# Design review of a minibinder against FlgN

The target is the flagellar protein FlgN from Actinomycetes.

Target sequence: MSDDLTTLAGVESRLRQLVTDLTLAQQALAKTRDDEVRAKHVYEASRRAALLSEDCPKVARGMVTTADRDAWVDEQVKRECWLYELAEVKREAAQDHLRVLRDQAMIVMSLGKSVQAAFQMSGAA

Starting binder sequence: GAAELVTEALLSDDDDEIDAILRPLAGKFMSQGPPNLYLRYAAAFDRFEALVIQAVLENGGTDKNMKQGKKLLQKFTKFAGEEFEKRQ

Computed backbone of the complex, before any changes:
């Protein structure tokens, strides 16, 4: 049932839901940060393994440049790099969603003050 | 299905066409799943991410497709967030 933000009961119900959502969003942010760090470590470990591989081109003046070697390495680990980038998108989304929920909570609390004031004025008149 | 729509978006060079695919898909995913709206949003995102990964790998895992897949994920989070706000 949608909350009626013109009533104190509706505002209270929405705030209770937002507190629950904020708790879940904070837990999700913590998890996505952990996942992002893990994906970064996997990428970095894979990159080091590629550099140390016997198949890795050896830099030699006039034959293989540092850019040639780095291009080969990047190709070997591009999936790990991409998965790390997706983990970053996920963490950024969790941060943005938490910010939106905080902003909504502030707005609903402000509306609650206005509703309370209007209700008290109605009772006084 | 959803997998075919994600592949179509992956291969598109037109941002307006991509948005026209992803906005209805975000709406569809946000209309399904757990009754708690936040959990539904999280599930929708995970479902879409899995479809992106599958589409990219099935279409060759090229640098272009990986970059496009990341862009699709970013756009979907925006559209699903908008659907979340509508349903509150």
């Amino acid at each position: 049932m949608s909350d009626d933000l013109t009533t104190l009961a509706g505002v209270e119900s929405r705030l209770r839901q937002l507190v629950t959502d904020l708790t879940l969003a904070q837990q999700a942010l913590a998890k996505t940060r952990d996942d992002e760090v893990r994906a970064k470590h996997v990428y970095e470990a894979s990159r080091r393994a590629a550099l140390l591989s016997e198949d890795c081109p050896k830099v030699a003046r006039g034959m293989v440049t540092t850019a040639d070697r780095d291009a080969w390495v990047d190709e070997q680990v591009k999936r790990e790099c991409w998965l790390y980038e997706l983990a970053e998108v996920k963490r950024e989304a969790a941060q943005d969603h938490l910010r939106v929920l905080r902003d909504q909570a502030m707005i609903v609390m402000s509306l609650g003050k206005s509703v309370q004031a209007a209700f008290q004025m109605s009772g006084a008149a | 299905g959803a997998a075919e729509l994600v592949t179509e978006a992956l291969l598109s060079d037109d941002d307006d066409e991509i948005d026209a695919i992803l906005r209805p898909l975000a709406g569809k995913f946000m209309s399904q799943g757990p009754p708690n709206l936040y959990l539904r949003y999280a599930a929708a995102f995970d479902r879409f991410e899995a479809l992106v990964i599958q589409a990219v790998l099935e279409n060759g895992g090229t640098d272009k497709n990986m970059k496009q897949g990341k862009k699709l994920l970013q756009k979907f989070t925006k559209f699903a967030g908008e659907e979340f706000e509508k349903r509150q």

Nothing here rests on a binding measurement: every structure and outcome is a computed prediction.

## 1. Positions 66 and 70

The starting binder is the first template, the design on which a mutant is built and against which it is judged. This mutant has isoleucine in place of Met66 and leucine in place of Lys70, both in helix 4. Met66 lies against the target's Lys78, Arg79 and Trp82, with a backbone hydrogen bond to Trp82, while Lys70 rests on target Glu85, Leu86 and Val89.

Predicted binding is far weaker. The complex cannot be modelled reliably, so no new contacts can be described, and neither replacement can be blamed alone.

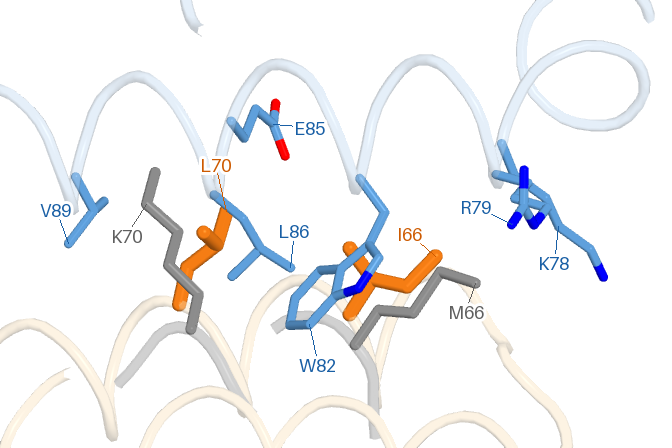
Isoleucine in place of Met66 and leucine in place of Lys70, with old side chains gray, new ones orange and target residues, including Trp82 and Leu86, blue. Here and below, any dashes link polar atoms that lie close in one sampled model; only those that persist from model to model count as bonds in the text.

## 2. Position 73

Isoleucine goes in place of Leu73, a helix 4 residue that touches the target's Leu86 and Val89.

Predicted binding is essentially unchanged, and the template stays. Ile73 keeps only the Leu86 contact, and binder Glu49 loses its salt bridge to target Lys90. A similarly sized hydrophobic side chain seems tolerable here.

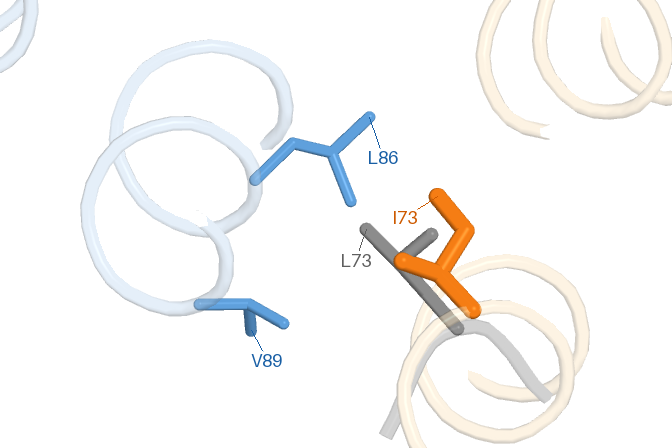
Isoleucine in place of Leu73, beside target Leu86 and Val89.

## 3. Position 49

This mutant has leucine in place of Glu49, which reaches from helix 3 to form a salt bridge with target Lys90.

It underperforms badly in silico. Leu49 settles against target Leu86 and offers the lysine no polar partner. That probably contributes, although mutant 2 loses the same bridge without penalty, so the bridge alone cannot explain the drop.

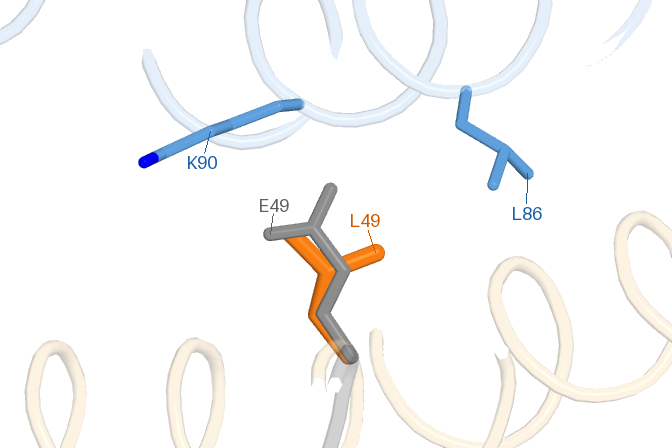
Leucine in place of Glu49, with target Leu86 and Lys90.

## 4. Positions 66 and 73

Helix 4 takes lysine in place of Met66 and tyrosine in place of Leu73. The methionine touches target Lys78, Arg79 and Trp82, and the leucine touches target Leu86 and Val89.

Predicted binding is much weaker, and no trustworthy arrangement of the complex emerges. Lysine may be repelled by the target's Lys78 and Arg79, or tyrosine may be too bulky, but their effects cannot be separated.

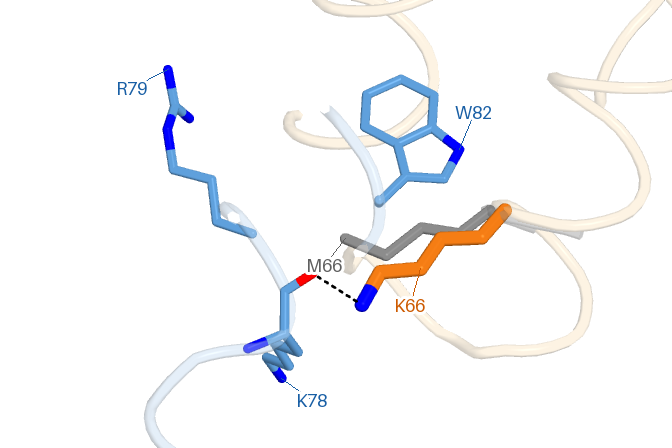
Lysine in place of Met66, with target Lys78, Arg79 and Trp82.

## 5. Positions 53 and 88

The replacements are tyrosine in place of Ile53 and serine in place of Gln88. Ile53, in helix 3, sits against target Trp82 and Leu86, and the C-terminal Gln88 hydrogen-bonds to target Gln104.

In silico, the mutant underperforms by a wide margin. Tyr53 hydrogen-bonds to target Arg79 and touches Trp82 and Leu83, while Ser88 only grazes target Arg14 and Gln104. Binder Glu85 gains contact with target Val100, and binder Glu49 loses its salt bridge. Either crowding by the ring or the lost terminal hydrogen bond could be responsible.

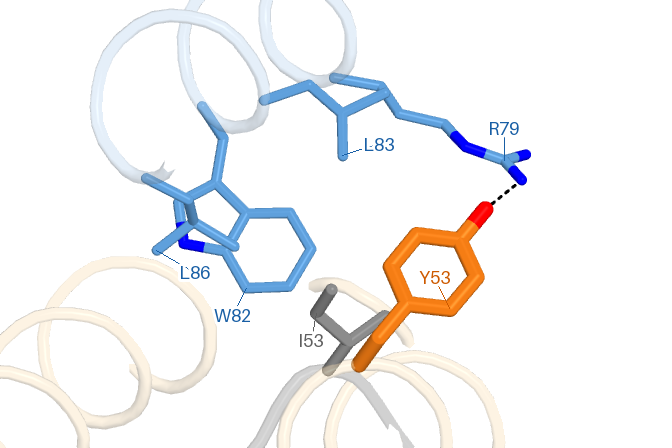
Tyrosine in place of Ile53, among target Arg79, Trp82, Leu83 and Leu86.

## 6. Position 49

Serine goes in place of Glu49, the helix 3 partner of target Lys90.

Predicted binding is weaker, so the starting design remains the template. Ser49 hydrogen-bonds to Lys90, and binder Ile53 picks up target Leu83. With glutamate ahead of serine and leucine far behind, the site appears to prefer a negative charge, for which a neutral polar group is a partial substitute.

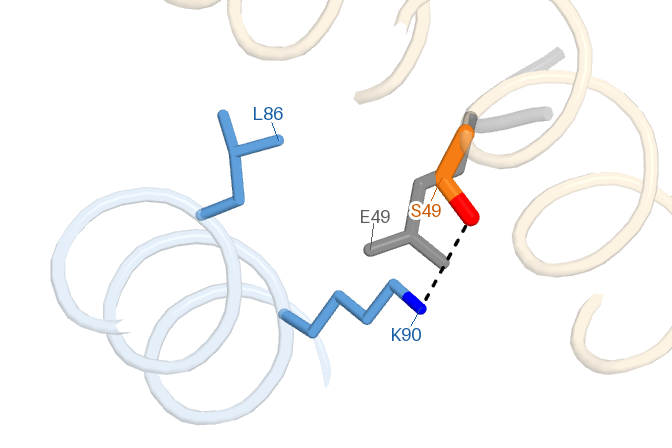
Serine in place of Glu49, near target Leu86 and Lys90.

## 7. Position 85

This mutant has phenylalanine in place of the binder's Glu85, which lies late in helix 4 and makes no consistent contact with the target.

It outperforms in silico and becomes the template. Phe85 lies against target His97, Val100, Leu101 and Gln104. The ring probably helps by covering a largely nonpolar patch that glutamate leaves exposed in this background.

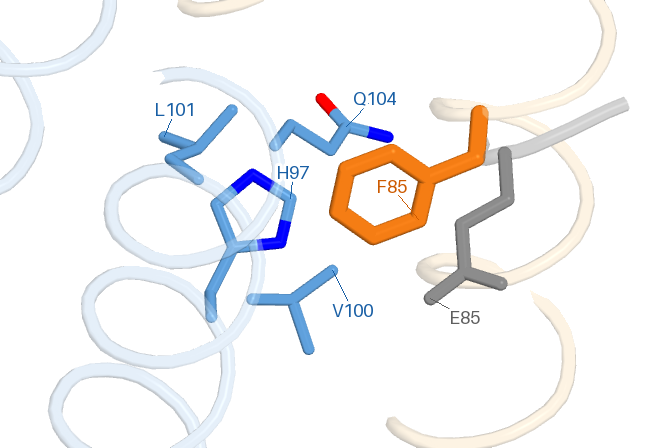
Phenylalanine in place of binder Glu85, with target His97, Val100, Leu101 and Gln104.

## 8. Position 86

Leucine goes in place of the binder's Lys86, a helix 4 residue with no lasting target contact.

The mutant performs on a par with the template in silico and is not kept. The leucine likewise fails to engage the target, which probably explains the indifference. Elsewhere, binder Tyr41 gains a hydrogen bond to target His97 without evident benefit.

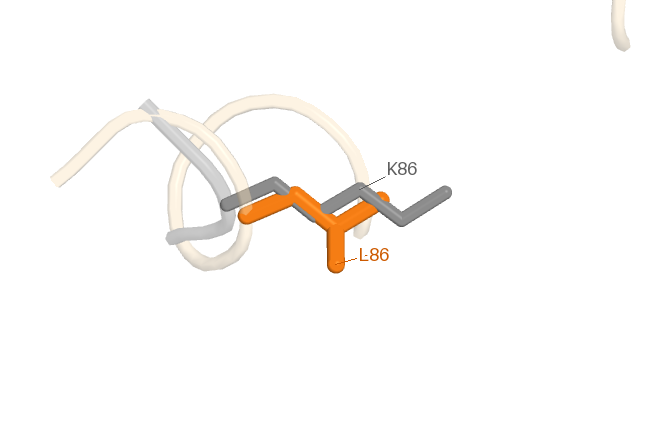
Leucine in place of binder Lys86, with no target residue near enough to show.

## 9. Position 85

Here lysine stands in place of Phe85, whose ring touches target His97, Val100, Leu101 and Gln104.

The result is weaker predicted binding. Lys85 merely brushes Val100, and close contacts disappear between binder Phe45 and target Ala93 and between binder Glu49 and target Lys90. A flexible, charged side chain seems a poor cover for this patch.

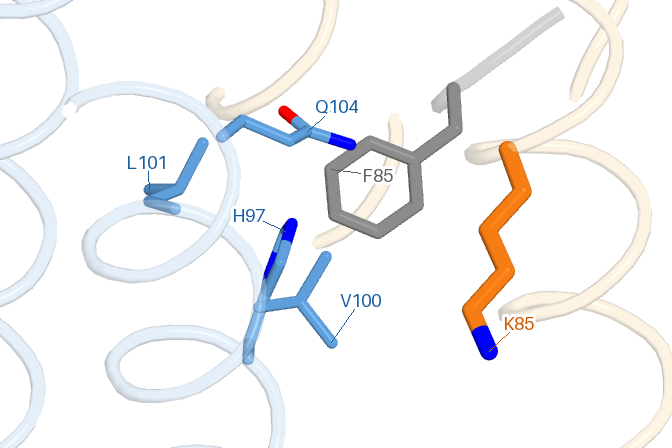
Lysine in place of Phe85, with target His97, Val100, Leu101 and Gln104.

## 10. Positions 70 and 85

The mutant combines threonine in place of Lys70 with methionine in place of Phe85. Lys70 stretches over the target's Glu85, Leu86 and Val89, and Phe85 covers the target patch around Val100.

It underperforms the template in silico. Thr70 trades the lysine's contacts for a hydrogen bond to target Trp82, and Met85 reaches only Val100. Binder Val52 now meets Trp82, while binder Glu49 fits less closely against target Lys90. Reduced surface coverage at either replaced position could account for the loss.

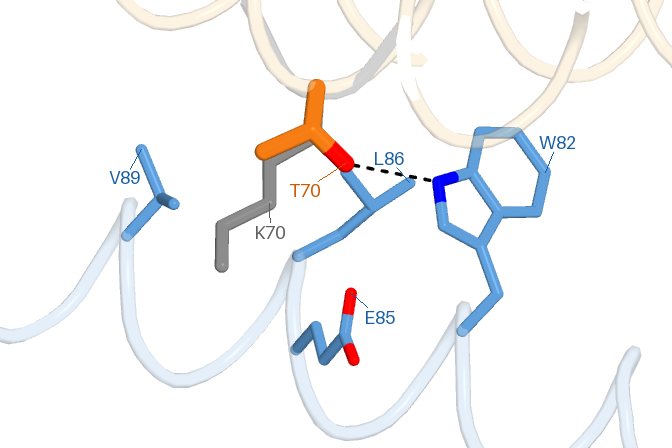
Threonine in place of Lys70, with target Trp82, Glu85, Leu86 and Val89.

## 11. Position 66

Leucine goes in place of Met66, which lies against target Lys78, Arg79 and Trp82.

Predicted binding holds level, and the template keeps methionine. Leu66 gives up Arg79 but retains Lys78, Trp82 and the backbone hydrogen bond. Binder Tyr41 gains a hydrogen bond to target His97, and binder Val52 reaches Trp82. Leucine apparently supplies enough of the same nonpolar contact.

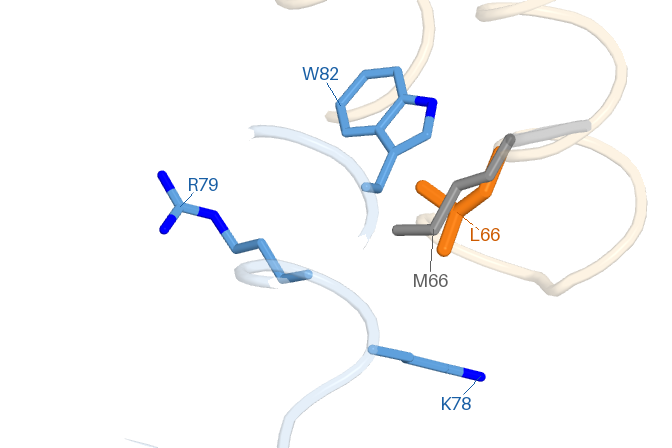
Leucine in place of Met66, beside target Lys78, Arg79 and Trp82.

## 12. Position 38

This mutant has phenylalanine in place of Tyr38, a helix 3 residue touching target Leu24, Ala25, Ala28 and His97.

There is no appreciable change in predicted binding, and tyrosine stays. Phe38 meets the same target residues, suggesting that the hydroxyl contributes little.

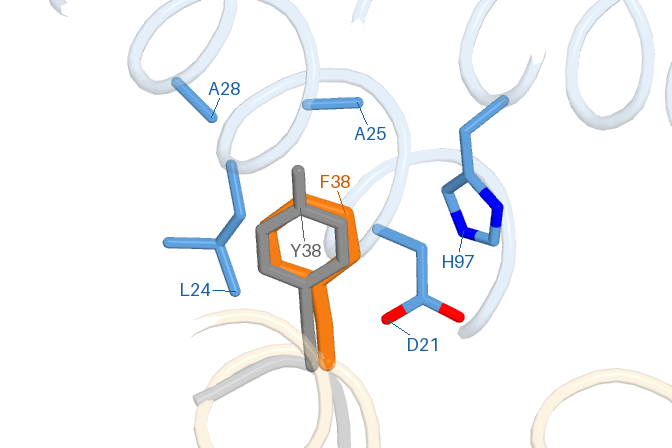
Phenylalanine in place of Tyr38, with target Leu24, Ala25, Ala28 and His97.

## 13. Positions 38 and 57

Helix 3 takes threonine in place of Tyr38 and aspartate in place of Leu57. The tyrosine touches target Leu24, Ala25, Ala28 and His97, and the leucine leans on target Arg79.

Predicted binding is stronger, and both replacements enter the template. Thr38 keeps the tyrosine's contacts except Ala28, Asp57 forms a salt bridge with Arg79, and binder Val52 meets target Trp82. Pairing the arginine with a carboxylate is a plausible source of the gain, but neither replacement is tested alone.

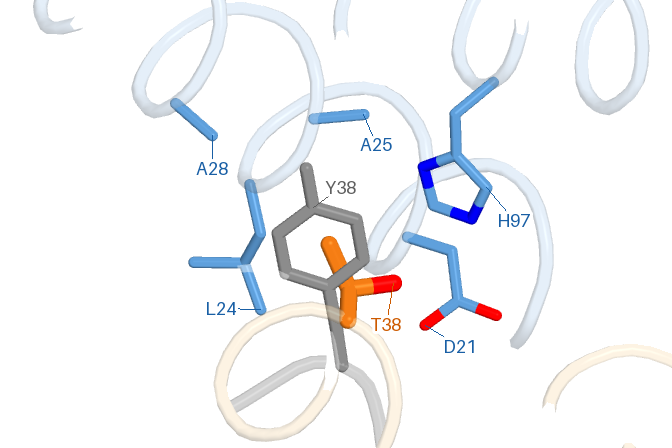
Threonine in place of Tyr38, with target Leu24, Ala25, Ala28 and His97.

## 14. Positions 38 and 73

Lysine goes in place of Thr38, which touches target Leu24, Ala25 and His97, and aspartate in place of Leu73, which touches target Leu86 and Val89.

This pair underperforms in silico. Lys38 preserves the threonine's contacts, whereas Asp73 hardly reaches its neighbors. Binder Phe45 and Glu49 also lose close contact with target Ala93 and Lys90, respectively. A short, charged side chain facing a hydrophobic surface is the likelier cause, though the lysine may share responsibility.

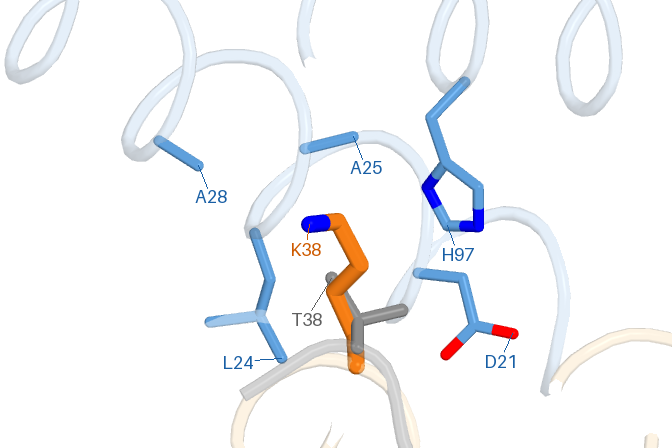
Lysine in place of Thr38, near target Asp21, Leu24, Ala25 and His97.

## 15. Positions 66 and 85

The mutant has leucine in place of Met66 and glutamate in place of Phe85. In this template, Met66 touches target Lys78, Arg79 and Trp82, and Phe85 touches target Val100 and Gln104.

Predicted binding is about the same, and neither replacement is kept. Leu66 behaves as in mutant 11, binder Glu85 has no stable target contact, and binder Thr38 gains target Asp21. The contacts do not clearly explain why losing the ring is tolerated, and its value may depend on the rest of the binder.

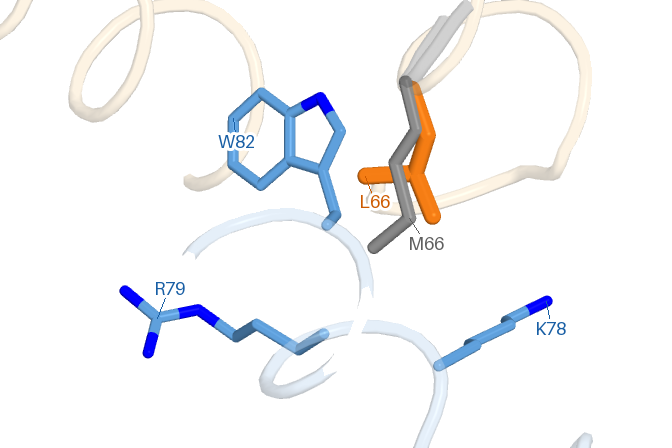
Leucine in place of Met66, with target Lys78, Arg79 and Trp82.

## 16. Position 88

Tryptophan goes in place of the terminal Gln88, which here hydrogen-bonds to target Arg14 and Gln104.

In silico the mutant roughly matches the template, which is retained. Trp88 lies against target Arg14, Leu18, Leu101 and Gln104, with a hydrogen bond to Asp21 and a backbone hydrogen bond to Arg14. Binder Phe85 also regains target Leu101. These extra contacts bring no clear gain, perhaps because ordering a mobile chain end has its own cost.

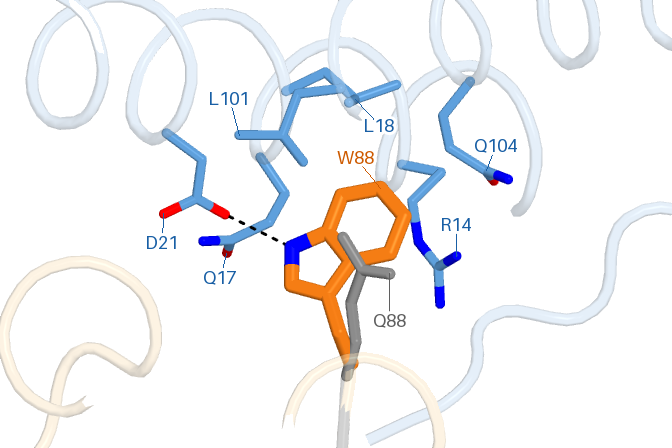
Tryptophan in place of Gln88, among target Arg14, Leu18, Asp21, Leu101 and Gln104.

## The resulting design

The best design overall is mutant 13, with threonine in place of Tyr38, aspartate in place of Leu57 and phenylalanine in place of Glu85. Its predicted binding is far stronger than that of the start, and its interface is modelled with confidence.

Final binder sequence: GAAELVTEALLSDDDDEIDAILRPLAGKFMSQGPPNLTLRYAAAFDRFEALVIQAVDENGGTDKNMKQGKKLLQKFTKFAGEEFFKRQ

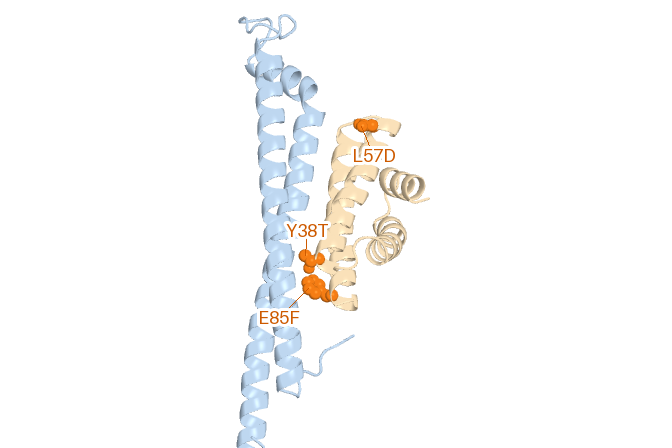
The whole final complex, with the target pale blue, the binder pale orange and side chains that differ from the start as orange spheres.

## What FlgN wants from a binder

The predictions favor a mostly nonpolar face on binder helices 3 and 4. Binder Val52, Ile53, Val56 and Met66 gather around target Trp82, while binder Leu73 and the long side chain of Lys70 cover target Leu86 and Val89. Medium-sized hydrophobic residues suit this region, with leucine accepted at 66 and isoleucine at 73. Farther along, the binder's Tyr41, Phe45 and Phe84 set rings against the target stretch from Lys90 to Leu101, though none is varied here.

They also favor acidic partners for the target's basic residues: binder Asp46 and Glu49 for Lys90, Asp57 for Arg79, and Asp63 for Lys78. The evidence is most direct for Glu49. Phenylalanine at binder position 85 can help, though not in every background. Position 38 appears not to need a ring, and neither leucine at 86 nor tryptophan at 88 adds predicted strength.

The replacements to avoid are leucine or serine at binder position 49 and lysine at 85. Paired replacements also argue, less firmly, against charge at 66 or 73, isoleucine at 66, tyrosine at 53 or 73, and shorter side chains at 70 or 88.